Designing a minibinder for Ubiquitin-like protein 3

A lone histidine sits among the largely hydrophobic strand residues of this site on Ubiquitin-like protein 3, with loops, short helices and several arginines around it. The binder is a 72-residue, three-helix protein. Every structure and outcome here is computed, and nothing rests on a binding measurement.

Target sequence: MSSNVPADMINLRLILVSGKTKEFLFSPNDSASDIAKHVYDNWPMDWEEEQVSSPNILRLIYQGRFLHGNVTLGALKLPFGKTTVMHLVARETLPEPNSQGEPCAREGSHSSHRQPFKSGSAFLGNSEGKKFS

Starting binder: MSRREILRRYLKMMERAIERGDLEGFEELIRELLSEVDEEEREEVQIAITKFINDNIDIIEEKFLRRRRRRR

Modelled complex:
Amino acid sequence: MSSNVPADMINLRLILVSGKTKEFLFSPNDSASDIAKHVYDNWPMDWEEEQVSSPNILRLIYQGRFLHGNVTLGALKLPFGKTTVMHLVARETLPEPNSQGEPCAREGSHSSHRQPFKSGSAFLGNSEGKKFS
Amino acid sequence: MSRREILRRYLKMMERAIERGDLEGFEELIRELLSEVDEEEREEVQIAITKFINDNIDIIEEKFLRRRRRRR
Repeated sequence: MSSNVPADMINLRLILVSGKTKEFLFSPNDSASDIAKHVYDNWPMDWEEEQVSSPNILRLIYQGRFLHGNVTLGALKLPFGKTTVMHLVARETLPEPNSQGEPCAREGSHSSHRQPFKSGSAFLGNSEGKKFS
Repeated sequence: MSRREILRRYLKMMERAIERGDLEGFEELIRELLSEVDEEEREEVQIAITKFINDNIDIIEEKFLRRRRRRR
């Protein structure tokens, strides 16, 4: 039992890919981005091999769900006074969608289709321009 | 079935869920895996899940979070 966790705080145990863990106390008002920044600013000495270059590349994952930066712990309805496990991973790729390459992969959809959106970001192909490739 | 075998099975199913873009199935598989293991093993399994997610984080974001807009 986490008897040392204040009744109005949430104890997060963050687990890294390396298997290292560390517990941090947060309030229900802390968002996922607040947590990432706090952990970055208070990076444990035991985690120096896992140091990241920016808090923006940290992602919190709760039960398989990537938490959007705006999500607060209170919105997740986590239990007070208990330890909740979340996964902390680093995305070494871009922090935000930046269009690059073309998604010409299997869709062949590139010029004969116009993708309706998302304005997005991920990767998937390299149809440089329309030329070929 | 040993815990290691259970973990391997779930990790394969999780990989397939990623390939399908099935976020809900992926999340459910994680919850099911955690319910299958004893309390004593749960931290080790959580670490394995974290490692799996990190190993596949680019495609997970692509399939689950970024809506697939065109690259560029």

Each mutant is compared with the template, the best design up to that point. The first template is the starting binder, which has no reliable modelled pose. Swaps always refer to the binder.

1. What does E62R, a charge reversal in helix 3, do to the starting binder? Predicted binding is about the same. The new arginine finds no lasting partner on the target, and the template stays.

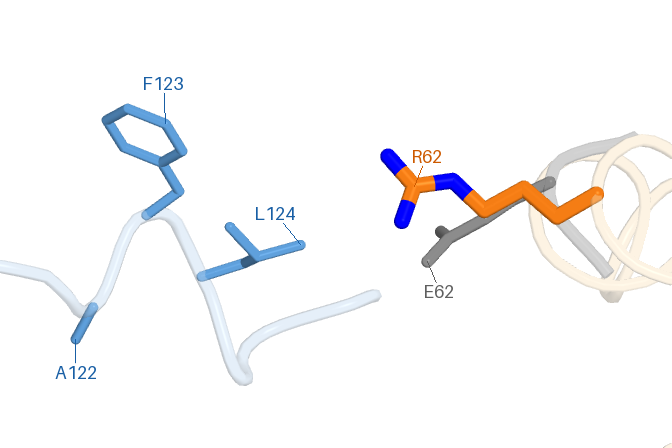
E62R is shown with target A122, F123 and L124; in close-ups the old side chain is gray, the new one orange and target residues blue. Each close-up shows one of several predicted models, with close polar atoms joined by dashes; the text follows the consensus of the predictions, so the two can differ.

2. What about R66T+R69T+R70F, at the end of helix 3? Predicted affinity hardly moves. Three positive charges go, but none of the replacements settles against the target, and the swaps are not kept.

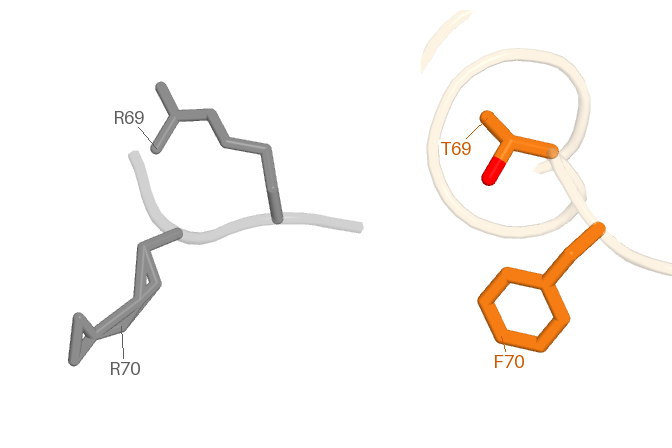
R69T and R70F are shown with the old binder laid onto the new pose and no target residue near enough to draw.

3. How does N54G, in the middle of helix 3, fare? The mutant is expected to be a much stronger binder. A pose emerges in which binder G54 just grazes target V17 and V89. Glycine usually destabilizes a helix, but here the absence of a polar side chain probably lets the helix lie close to a hydrophobic surface. This mutant becomes the template.

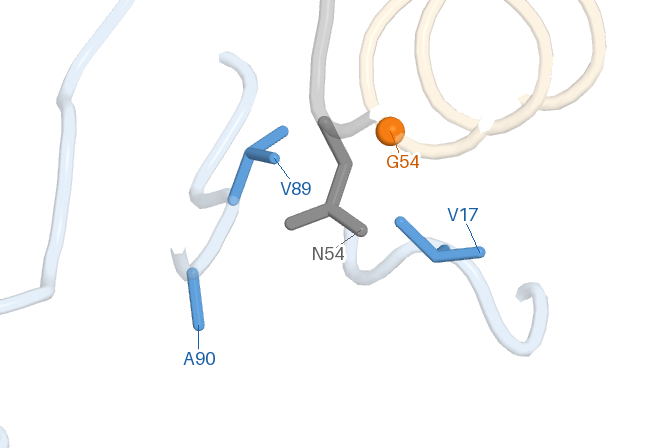
N54G is shown with target V17, V89 and A90.

4. What follows from L23M+K51E+L65V, in helices 2 and 3? Predicted affinity falls sharply, and the pose becomes unreliable. In the template, binder K51 brushes target V17, while binder L23 and L65 make no persistent contact. The charge reversal at the interface is a natural suspect, but it is not tested alone. All three swaps are dropped.

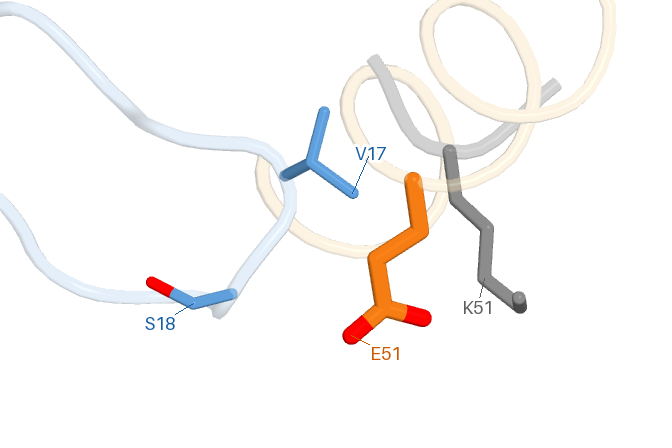
K51E is shown with target V17 and S18.

5. What is the effect of shortening a helix 3 acid with E43D? The swap is predicted to be harmless. Binder E43 lies against target R13 and forms a salt bridge with it, whereas aspartate scarcely reaches it. Binder I47 also leaves target I15. These contacts appear dispensable, and the template stays.

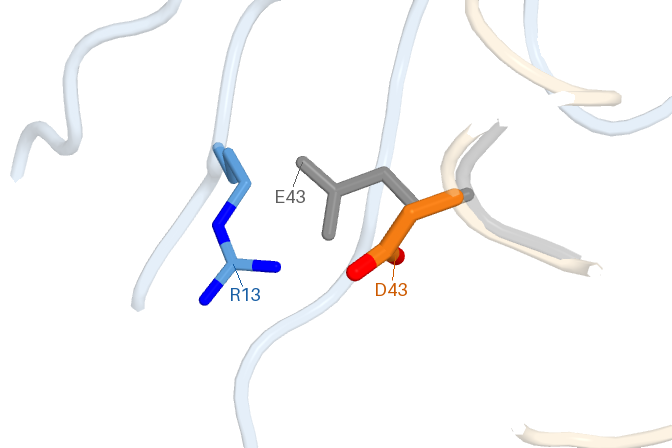
E43D is shown with target R13, the old binder laid onto the new pose.

6. How does D55Y, in helix 3, compare? Predicted binding is stronger. The aspartate has no regular partner, but tyrosine rests against target V17, K118 and F123, where an aromatic ring plausibly covers nonpolar surface. The pose shifts, bringing binder L7 onto target L124 and binder E15 and I18 onto target F117. Binder D58 moves away from the like charge of target E92, though binder E61 stops packing against target R59. The gain may reflect this whole rearrangement, and D55Y joins the template.

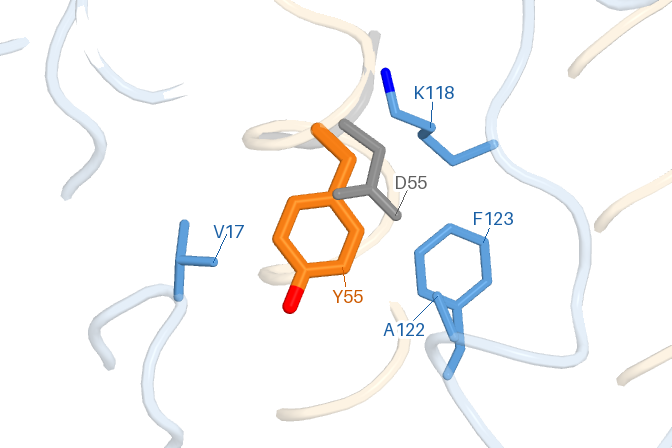
D55Y is shown with target V17, K118, A122 and F123, the old binder laid onto the new pose.

7. What happens when T50S removes a methyl group from helix 3? The mutant scores far below the template. Binder T50 nestles against target I15, L16, V17 and H87, and hydrogen bonds to that histidine. Serine keeps only the packing with target H87. Binder I18, F26 and Y55 also lose contacts, although binder R8 reaches target L124. The methyl probably fills a hydrophobic nook and orients the hydroxyl. Threonine stays.

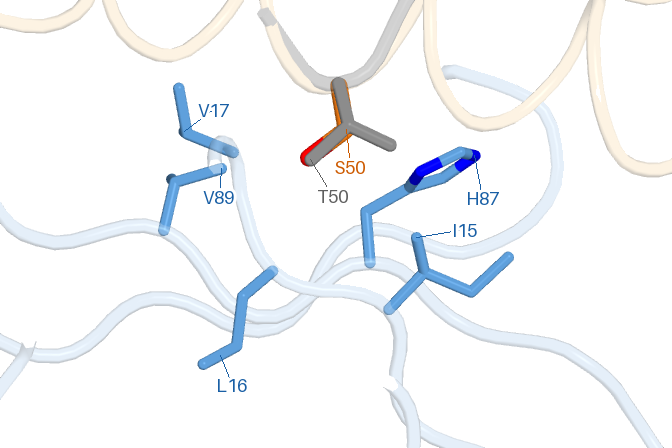
T50S is shown with target I15, L16, V17, H87 and V89.

8. What does R8A do in helix 1? Predicted binding is essentially unchanged. Neither side chain holds on to the target. The pose shifts, trading contacts of binder F52 and Y55 for others at binder D58 and E61, with no clear net benefit. The swap is set aside.

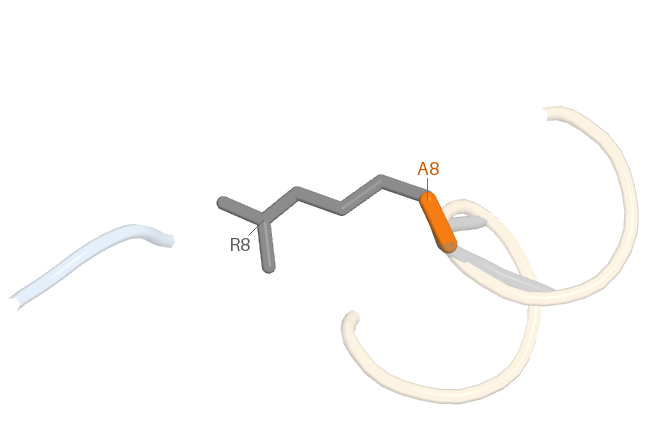
R8A is shown with the old binder laid onto the new pose and no target residue near enough to draw.

9. Where does E15M+K51R+L65V, in helices 1 and 3, land? It scores level with the template. Binder K51 hydrogen bonds to the backbone of target V17 and lies against target V17 and F123. Arginine adds a bond to the target S18 backbone but loses F123. Valine keeps the leucine's contact with target F66. The pose shifts, binder positions 15, 18 and 19 leave target F117, and binder L7 leaves target L124. Gains and losses may cancel, and the template stays.

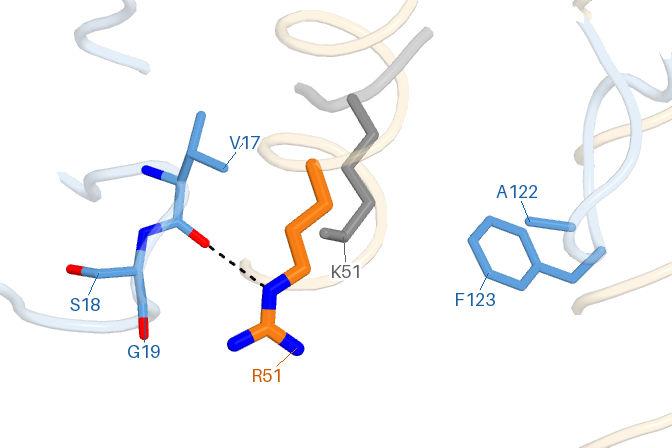
K51R is shown with target V17, S18, G19, A122 and F123.

10. And E15K+I49L+K51L, in the same two helices? Predicted binding is far weaker, with no dependable pose. In the template, binder E15 touches target F117 and binder I49 touches target H87. Leucine at binder position 51 cannot make lysine's side-chain hydrogen bond to the target V17 backbone. That may matter, but the blame cannot be divided among the swaps, and none is kept.

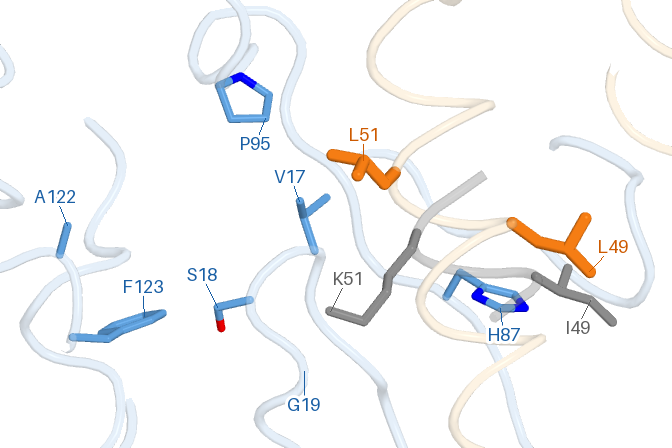
K51L and I49L are shown with target V17, S18, G19, H87, P95, A122 and F123.

11. How does E61I, late in helix 3, perform? It is predicted to be very harmful. Binder E61 forms salt bridges with target R59 and R91. Isoleucine still leans on target R91 but has no charge to pair with either. The pose shifts, and binder Y55 leaves target V17. Glutamate stays.

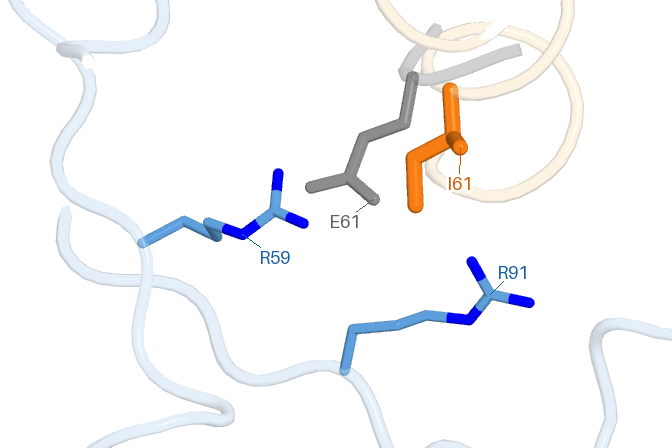
E61I is shown with target R59 and R91.

12. What about a small polar residue there, E61S? Predicted affinity falls, though less steeply. Serine only skims target R91 and L94, and a new contact between binder E44 and target K131 does not compensate. Both replacements lose the salt bridges, which suggests that the negative charge is what counts. The template stays.

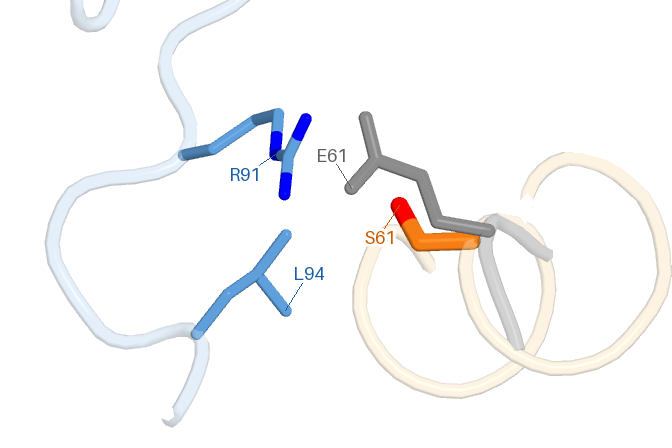
E61S is shown with target R91 and L94, the old binder laid onto the new pose.

13. What comes of T50Q, a longer polar side chain in helix 3? The mutant is expected to be a much weaker binder, and its pose is uncertain. Glutamine can hydrogen bond, but it is probably too long for threonine's place among target I15, L16, V17 and H87. Together with the serine result, this points to a close shape requirement. Threonine is retained.

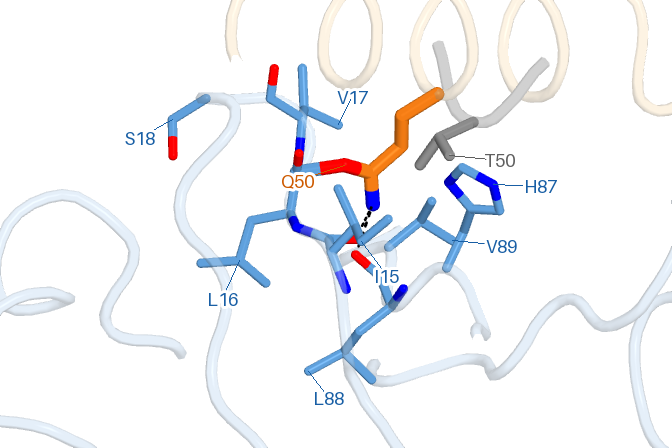
T50Q is shown with target I15, L16, V17, S18, H87, L88 and V89.

14. What does I30H do in helix 2? Predicted affinity holds about steady. Histidine keeps the isoleucine's contacts with target Q63 and G64, reaches target H87 and hydrogen bonds to the target G64 backbone. Binder F26 and F64 gain target F66, while binder Y55 loses target V17. The added contacts bring no clear advantage, so the swap is not adopted.

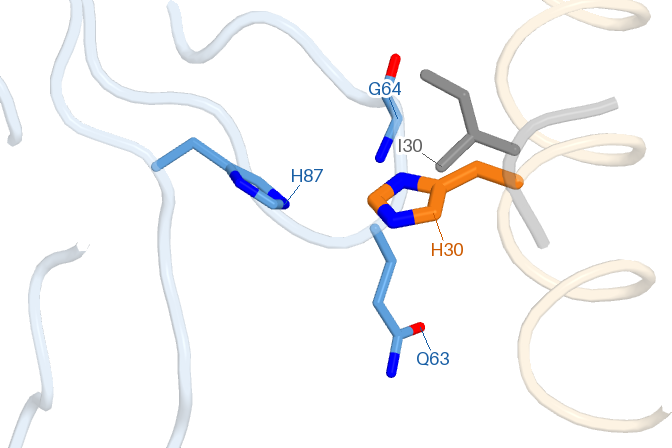
I30H is shown with target Q63, G64 and H87.

15. How does trimming helix 3 with I59V turn out? The swap is predicted to be harmless. Binder I59 rests on target F117, whereas valine has no lasting contact. As the pose shifts, binder E15, I18 and E19 also leave that ring, which therefore seems to contribute little. The template stays.

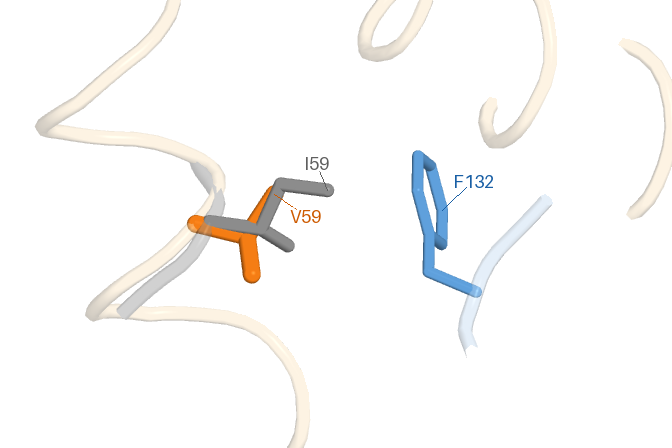
I59V is shown with target F132, the old binder laid onto the new pose.

16. What results from E15M+E27Q+Q46R, one swap in each helix? The mutant scores far below the template and has no trustworthy pose. In the template, binder E15 meets target F117, and binder E27 meets target G64 and R65. Binder Q46 fits against target I15, V85 and H87 and hydrogen bonds to the histidine. A bulky, charged arginine may not fit there, though this is not tested alone. The swaps are discarded.

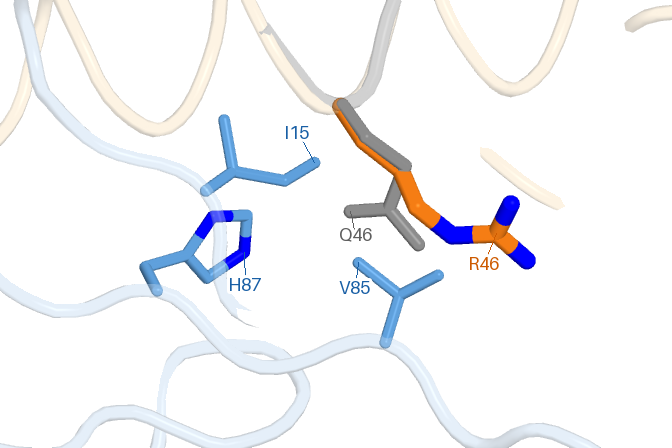
Q46R is shown with target I15, V85 and H87, the mutant laid onto the earlier design's pose.

17. How does E27Q+K51R+R66E, in helices 2 and 3, fare? Predicted affinity rises greatly. Binder Q27 keeps target G64 but releases target R65. Binder R51 hydrogen bonds to the backbones of target V17 and S18, this time retaining F123. Binder E66, replacing an arginine with no stable contact, lightly touches target R91 and P95, and may suit that positive neighbourhood better. Binder F26 gains packing with target F66, and binder E61 with target R59. No single swap can take the credit: K51R also appears in a neutral mutant and E27Q in a harmful one. All three are carried forward.

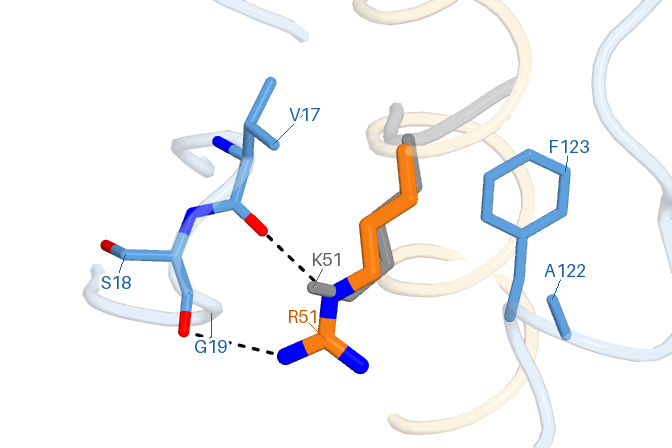
K51R is shown with target V17, S18, G19, A122 and F123.

The best design overall is this last mutant, E27Q+K51R+N54G+D55Y+R66E relative to the start. Its predicted binding is far stronger than the starting binder's, and its interface is modelled with confidence.

Final binder: MSRREILRRYLKMMERAIERGDLEGFQELIRELLSEVDEEEREEVQIAITRFIGYNIDIIEEKFLERRRRRR

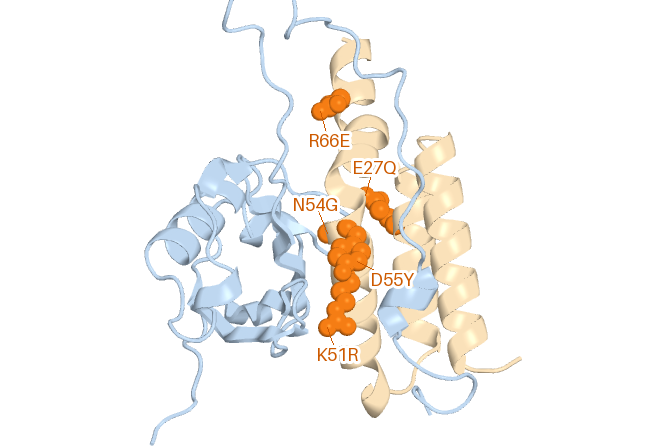
The whole final complex is shown with the target pale blue, the binder pale orange and side chains that differ from the start as orange spheres.

What does this target want from a binder? The predictions favor a helix laid closely across the target's strands. Threonine at binder position 50 fits among target I15, L16, V17 and H87, glycine at 54 seems to leave room near target V17 and V89, and tyrosine at 55 covers target K118 and F123. Glutamate at 61 pairs with target R59 and R91.

With less direct evidence, they favor glutamine at binder position 46 to bond with target H87, and lysine or arginine at 51 to bond with the backbone around target V17. In the final model, binder F26, I53, I57, I60, F64 and L65 also form a hydrophobic patch around target F66, and Q27 and E66 are supported only in combination with R51.

The predictions argue against serine or glutamine at binder position 50, uncharged residues at 61, and a return to asparagine at 54 or aspartate at 55. Glutamate or leucine at 51 and arginine at 46 are suspect, though seen only alongside other swaps. Contacts with target R13 and F117 appear to be optional.